The target, a bacterial YbhB/YbcL family Raf kinase inhibitor-like protein: MKLASSVLEENDFIPAKYTCDGADISPALSWDEPPPGTESFALIVDDPDAPRRTFVHWVLYDIPATVRQLSEQIATVKTLSNGGVQGKNDFGNLGYGGPCPPSGTHRYFFKLYALDKKLGLQPGATKNQLEAAMEGHILATAELVGRYQRQR

The starting binder, a 64-residue minibinder: EVELSEEDEELFDYLFSNFRHRYRRGRGYEFTEESFREFLRNYRDEEDEELMRKLIEQYRRHFA

A model of the two together, with the target as the first chain:
Amino acid sequence: MKLASSVLEENDFIPAKYTCDGADISPALSWDEPPPGTESFALIVDDPDAPRRTFVHWVLYDIPATVRQLSEQIATVKTLSNGGVQGKNDFGNLGYGGPCPPSGTHRYFFKLYALDKKLGLQPGATKNQLEAAMEGHILATAELVGRYQRQR
Amino acid sequence: EVELSEEDEELFDYLFSNFRHRYRRGRGYEFTEESFREFLRNYRDEEDEELMRKLIEQYRRHFA
Repeated sequence: MKLASSVLEENDFIPAKYTCDGADISPALSWDEPPPGTESFALIVDDPDAPRRTFVHWVLYDIPATVRQLSEQIATVKTLSNGGVQGKNDFGNLGYGGPCPPSGTHRYFFKLYALDKKLGLQPGATKNQLEAAMEGHILATAELVGRYQRQR
Repeated sequence: EVELSEEDEELFDYLFSNFRHRYRRGRGYEFTEESFREFLRNYRDEEDEELMRKLIEQYRRHFA
């Protein structure tokens, strides 16, 4: 299972459009065939280069097993039109919040999980709550790394 | 008076940058000490009260 984007290449810079320096919308994502037995997907986007601890930019789960892509500009709502459910990021909001590092180049990890069940978590779950619910249910993972650096 | 270590200054700069981004135009949020404290509550480990106090003090100095 591979995760890709039409607007972002592995280890390349995230266009400003998807960051605090632009429209601050989610980038388009797509993936290929998951393992047999996949019942849902989850997505976590985070910045491990944040001081002291990882900063979480996007938490999304219960994406139906038939879905293979997310369009850009996913609305910051509890439940997506495809049935996916959004959790709380470290900005304190539902959905995607873009890169906004004050200095340096930070790596942003887009992590996709194929799960053997729907988790059934309420909207607003944190990364930690999602990870706890996924334990023992992960069939595959995929990762896409983008970088971002602000001009100051 | 409490001074931040270099590591804590980097943390403040990071959190403040993301805090300002959280309060988008047209959402009715304000840049206040209380809203920054709320942002920190969403982010922080509850057991690190000394760090939280230092970050709030740095916020106050930033707007003094």

The site consisted mostly of target loops. It offered nonpolar surface at P51, F55, F91, C100 and P102, and charged groups at D24, R52 and R53. The binder met it mainly with the first two of its three helices. All structures and effects described here came from computation, not experiment.

The first step was E10D+R22Q+D45Y. Binder E10 lay against target P51, R22 against target F91 with a hydrogen bond to its backbone, and D45 grazed target R53. The interface was predicted to be about as stable as before, so the start remained the working design. Q22 kept the F91 contact and bonded to target N93, perhaps an even trade, while D10 and Y45 only brushed the target.

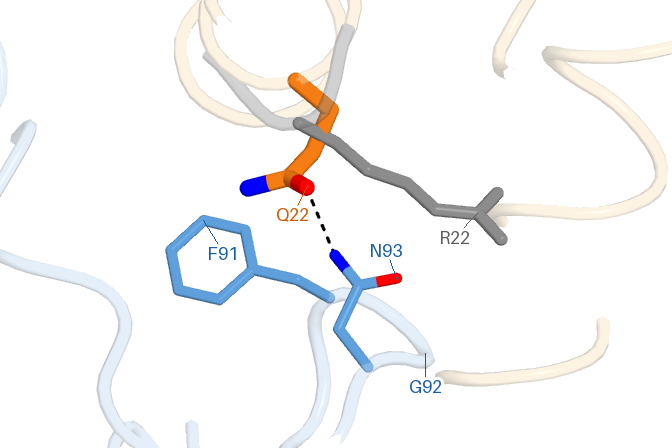
R22Q beside target F91, G92 and N93, with the old side chain gray, the new one orange and target residues blue. The close-ups each come from a single predicted structure, whose polar contacts are dashed; the text goes by what most predictions agree on, which may be fewer bonds.

Next, E10K+D13H+L51Y replaced binder residues resting on target P51, P102 and R52, respectively. The changes lowered predicted binding and were dropped. The variant had no reliable pose, but losing two acids may have been unfavorable near an arginine-bearing loop.

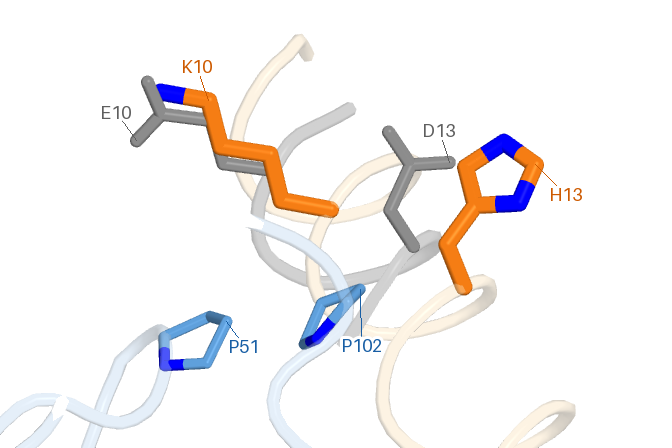
E10K+D13H with target P51 and P102.

Y14V+N42Y followed. Binder Y14 hydrogen-bonded to target D47 and nestled among A50, P51, F55, P102 and H106, while N42 touched target G92. Computed affinity fell, and the pair was discarded. The binding geometry was uncertain, though valine was probably too short to fill the ring's place.

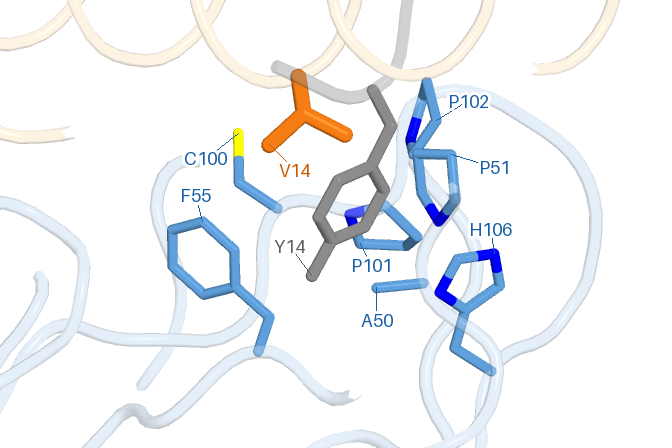
Y14V among target A50, P51, F55, P102 and H106.

In N18Q+R44F, the binder's asparagine had rested on target F55 and F91, and its arginine had grazed target R53. The modelled interface was more stable, and this became the working design. Q18 kept both aromatic contacts and, one methylene longer, reached target C100 and bonded to its backbone. F44 lay against R53, replacing a like charge with a ring. Either gain may have outweighed the loss of binder Y14's bond to target D47 and N42's contact with target G92.

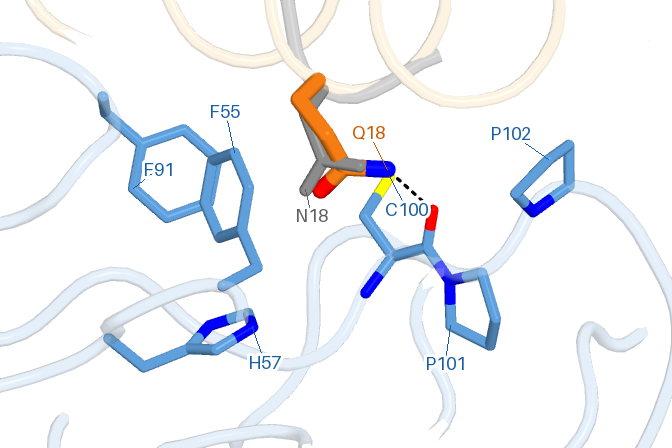
N18Q near target F55, F91 and C100.

Q18Y+H21R changed that glutamine and binder H21, which touched target C20, D24, F91 and C100 and hydrogen-bonded to D24. Predicted binding declined, and neither change was kept. No dependable pose emerged, but two larger side chains may have crowded the surface around C100.

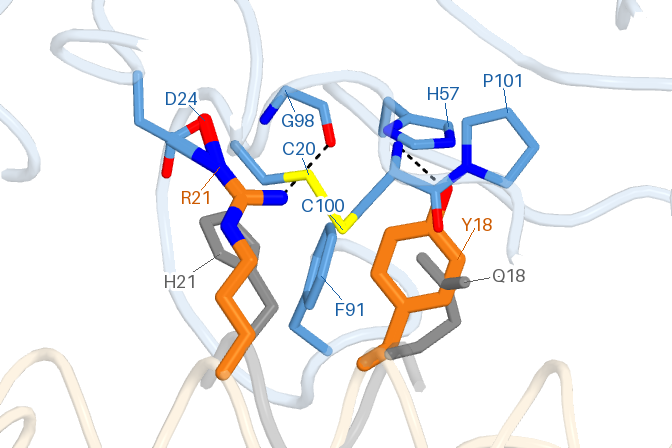
Q18Y+H21R near target C20, D24, F91 and C100.

H21S+M52T replaced the same histidine, along with binder M52, which had no lasting target contact. Expected affinity rose, and both changes were carried forward. S21 touched only target C100, and T52 stayed clear. However, binder R25 now lay against target F91 and bonded to the backbone of G98, suggesting that the small serine had made room for it.

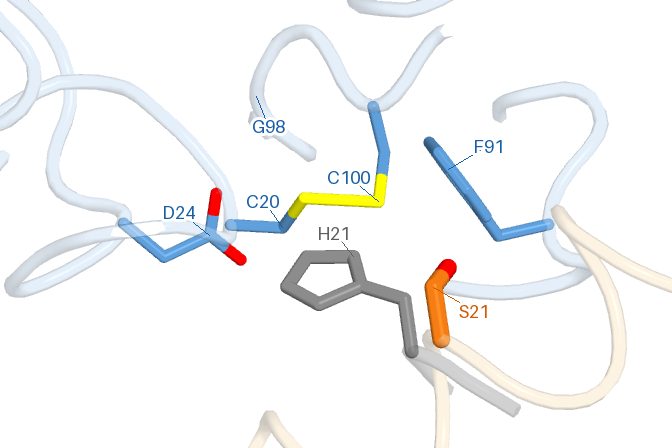
H21S with target C20, D24, F91, G98 and C100.

Then came R25L+R27Y+D48E. Besides those contacts, binder R25 touched target G97 and formed a salt bridge with target D24, whereas R27 and D48 only skimmed the target. The interface was computed to be more stable, and all three were retained. L25 settled against target C20 and D24, Y27 hydrogen-bonded to D24, and binder R22 took over the salt bridge. E48 made no steady contact yet. The acid thus kept polar partners while leucine added nonpolar packing, a plausible source of the gain.

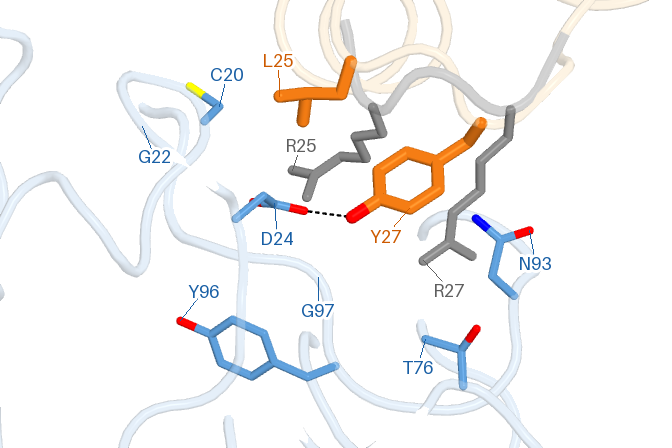
R25L+R27Y around target C20 and D24.

R22K+Y43I+L51H altered the new bridging arginine, binder L51 on target R52, and binder Y43, which lay across target R53, F55 and D90 and bonded to the R53 backbone. Here predicted binding dropped sharply, and the set was rejected. K22 touched F91 but made no salt bridge, I43 reached only R53, and binder F44 lost its packing there. A hydrogen bond from H51 to R52 apparently could not compensate.

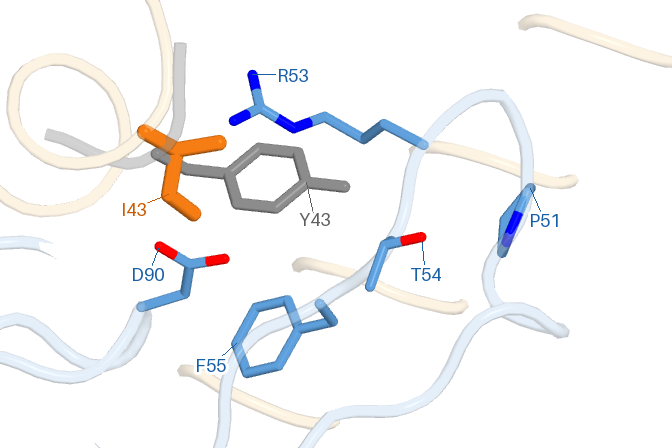
Y43I beside target R53, F55 and D90.

In E6P+S17M+D45Q, only binder S17 had steady contacts, touching target P102 and bonding to the C100 backbone. Modelled affinity was higher, and the variant became the working design. M17 gave up that bond but packed against both residues, Q45 hydrogen-bonded to target N128, and P6 stayed off the interface. Methionine's flexible, nonpolar chain probably suited the cysteine and proline surface, though Q45 may also have helped.

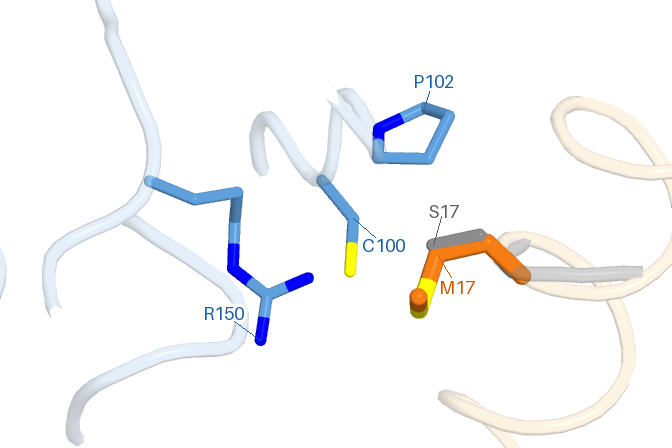
S17M with target C100, P102 and R150.

Y14K+Q18W+Y29N+E48N changed both binder residues of helix 1 that packed closely around target F55. It also replaced Y29, bonded to the target's F91 backbone, and E48, by now salt-bridged to target R52. The predicted interface was far less stable, and the changes were abandoned. No pose could be trusted, but a charge in a largely nonpolar hollow and a bulky indole nearby were likely liabilities.

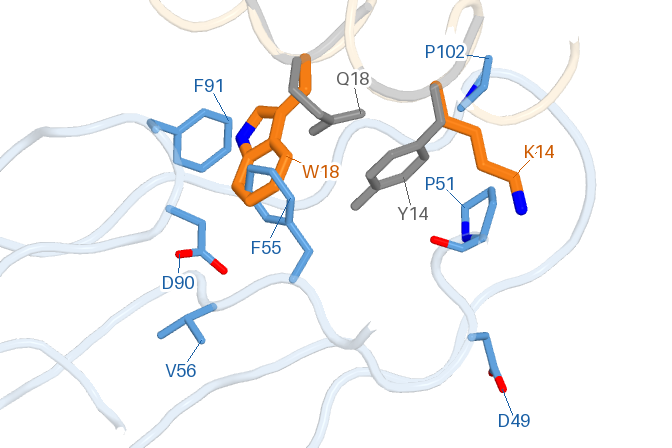
Q18W+Y14K, laid onto the earlier design's pose, near target P51, F55, F91 and P102.

Y14I+F39H+N42H again replaced binder Y14, together with F39, which rested on target F55 and F91, and N42, now bonded to target K88 and the D90 backbone. Computed binding fell steeply, so the working design stood. The variant could not be placed with confidence. Isoleucine lacks a flat ring and histidine is more polar than phenylalanine, so packing around F55 may have suffered on both sides.

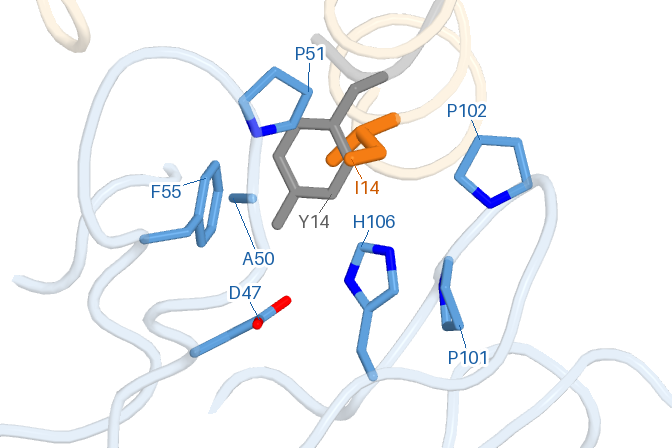
Y14I among target A50, P51, F55, P102 and H106.

Of the binder residues in E1D+V2F+Y29L+Q58R, only Y29 engaged the target, through its bond to the F91 backbone. Predicted affinity increased, and all four changes were kept. None of the new residues made steady contact, so direct contacts did not explain the gain. Binder R24 was no longer close to target R150, however, which may have eased repulsion.

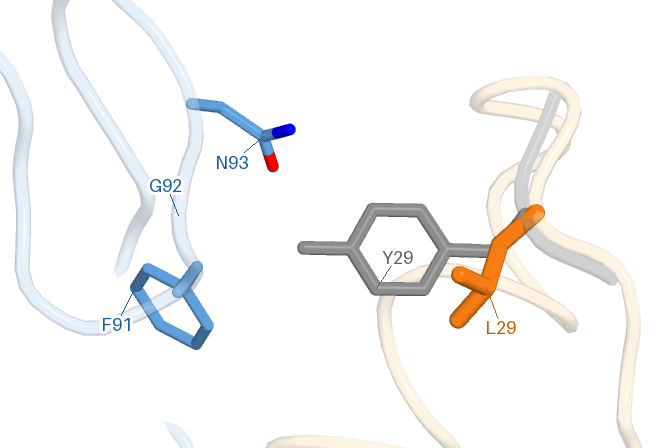
Y29L near target F91, G92 and N93.

Y14F+F39L+N42Q returned to the binder's two rings on target F55 and the asparagine bonded to target K88 and D90. The modelled interface was less stable, and the set was discarded. F14 kept the tyrosine's packing, but L39 only grazed target D90 and F91. Q42 exchanged the original bonds for contact with K88 and a bond to the target's N89 backbone, and binder R24 again approached target R150. Lost aromatic packing and renewed repulsion were plausible causes.

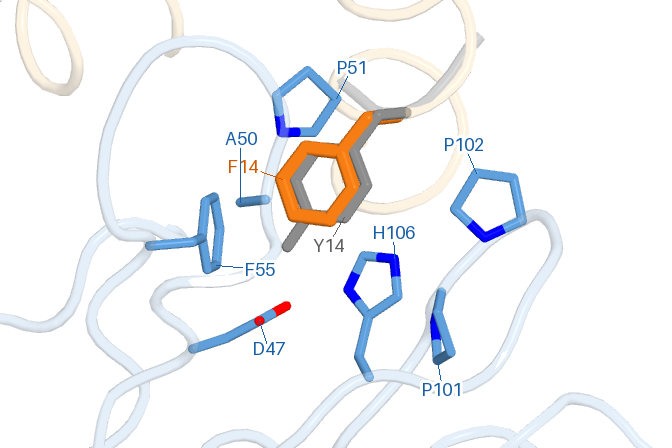
Y14F with target A50, P51, F55, P102 and H106.

N42Q+Y43W+L51A changed the same asparagine, binder Y43 across target R53, F55 and D90, and binder L51 on target R52. Expected binding was much weaker, and nothing was retained. W43 packed broadly, adding target T54, but Q42 lost both bonds and A51 scarcely reached R52. Binder R22 traded its salt bridge for a backbone bond, and binder L15 and L25 left target F55 and C20. Although binder Y27 gained target N93, the pattern suggested a shift to a poorer fit.

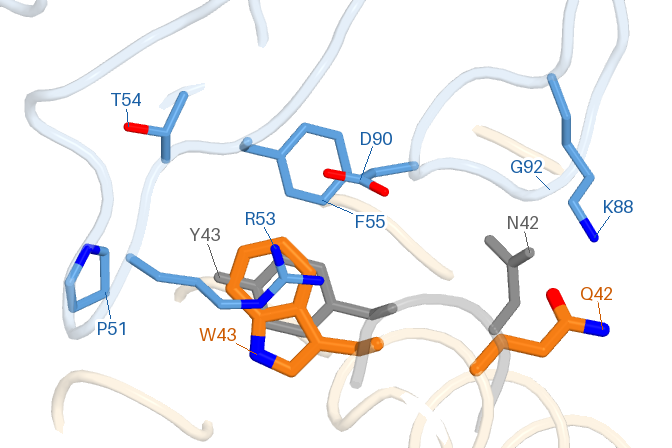
Y43W+N42Q near target R53, T54, F55, K88 and D90.

Y14F+N42E+E48Y altered the binder's tyrosine beside target P51 and its polar links to target K88, D90 and R52. Computed affinity was far lower, and the changes were dropped. F14 again preserved the packing, but E42 only brushed K88 and G92, and Y48 made no steady contact. Binder L15 and F39 lost target F55, and Y43 its bond to the target's R53 backbone. Removing the polar anchors may have loosened the neighboring packing.

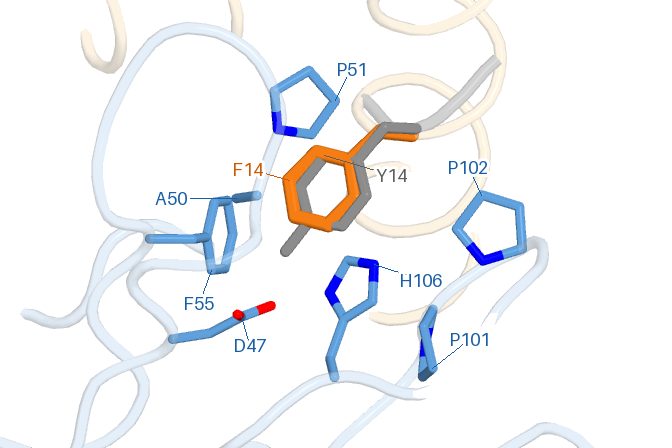
Y14F surrounded by target A50, P51, F55, P102 and H106.

E10V+Y14I+Q18Y+S21L ran along one face of binder helix 1. E10 touched target P51, Y14 and Q18 flanked target F55, and S21 grazed target C20, F91 and C100. The interface was predicted to be much less stable, and the variant was rejected. Its pose was unresolved, but it repeated the ring loss at position 14 and the added bulk at 18 and 21 seen in earlier setbacks.

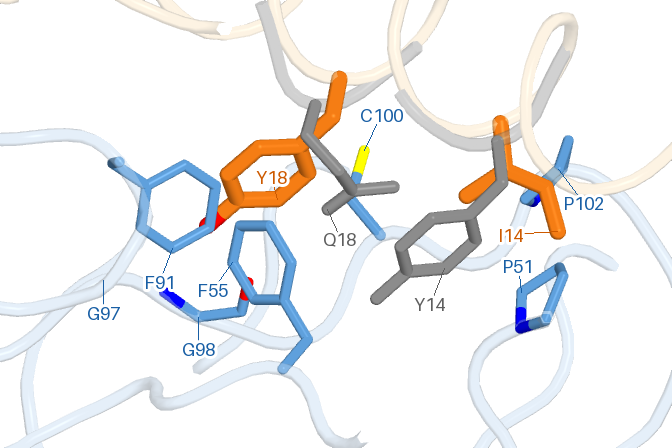
Q18Y+Y14I, laid onto the earlier design's pose, near target P51, F55, F91, C100 and P102.

The best design overall was the one formed by E1D+V2F+Y29L+Q58R, with a confidently modelled interface and predicted binding far stronger than at the start.

Its sequence: DFELSPEDEELFDYLFMQFRSRYRLGYGLEFTEESFREFLRNYFQEEEEELTRKLIERYRRHFA

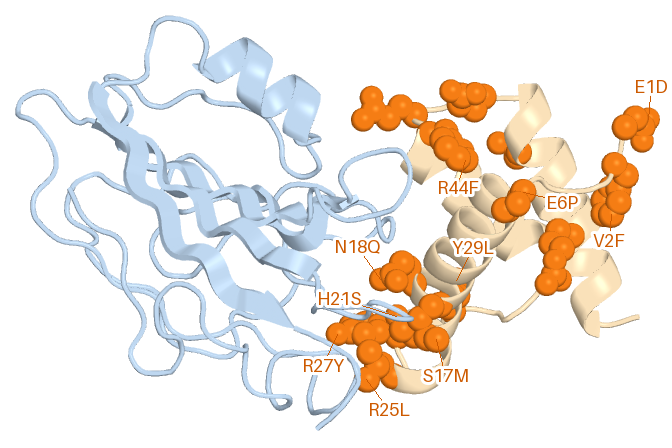
The whole final complex, with the target pale blue, the binder pale orange and side chains that differ from the start as orange spheres.

The predictions favored a binder that surrounded target F55 and F91 with well-fitted side chains: rings at Y14, F39 and Y43, and a slender Q18 that also bonded to the target's C100 backbone. Nonpolar binder residues extended this patch, with L11 on target P51, M17 on C100 and P102, L25 on C20, F44 on R53 and L51 on R52. Around it, the favored polar partners were binder R22 and Y27 for target D24, N42 for target K88 and D90, Q45 for target N128, and E48 for target R52.

The predictions disfavored non-aromatic residues at binder position 14, large rings at 18, arginine or leucine in place of a small residue at 21, and every replacement tried at 39, 42, 43 and 51. Because all changes came in groups, these preferences describe combinations and do not establish the effect of any single residue.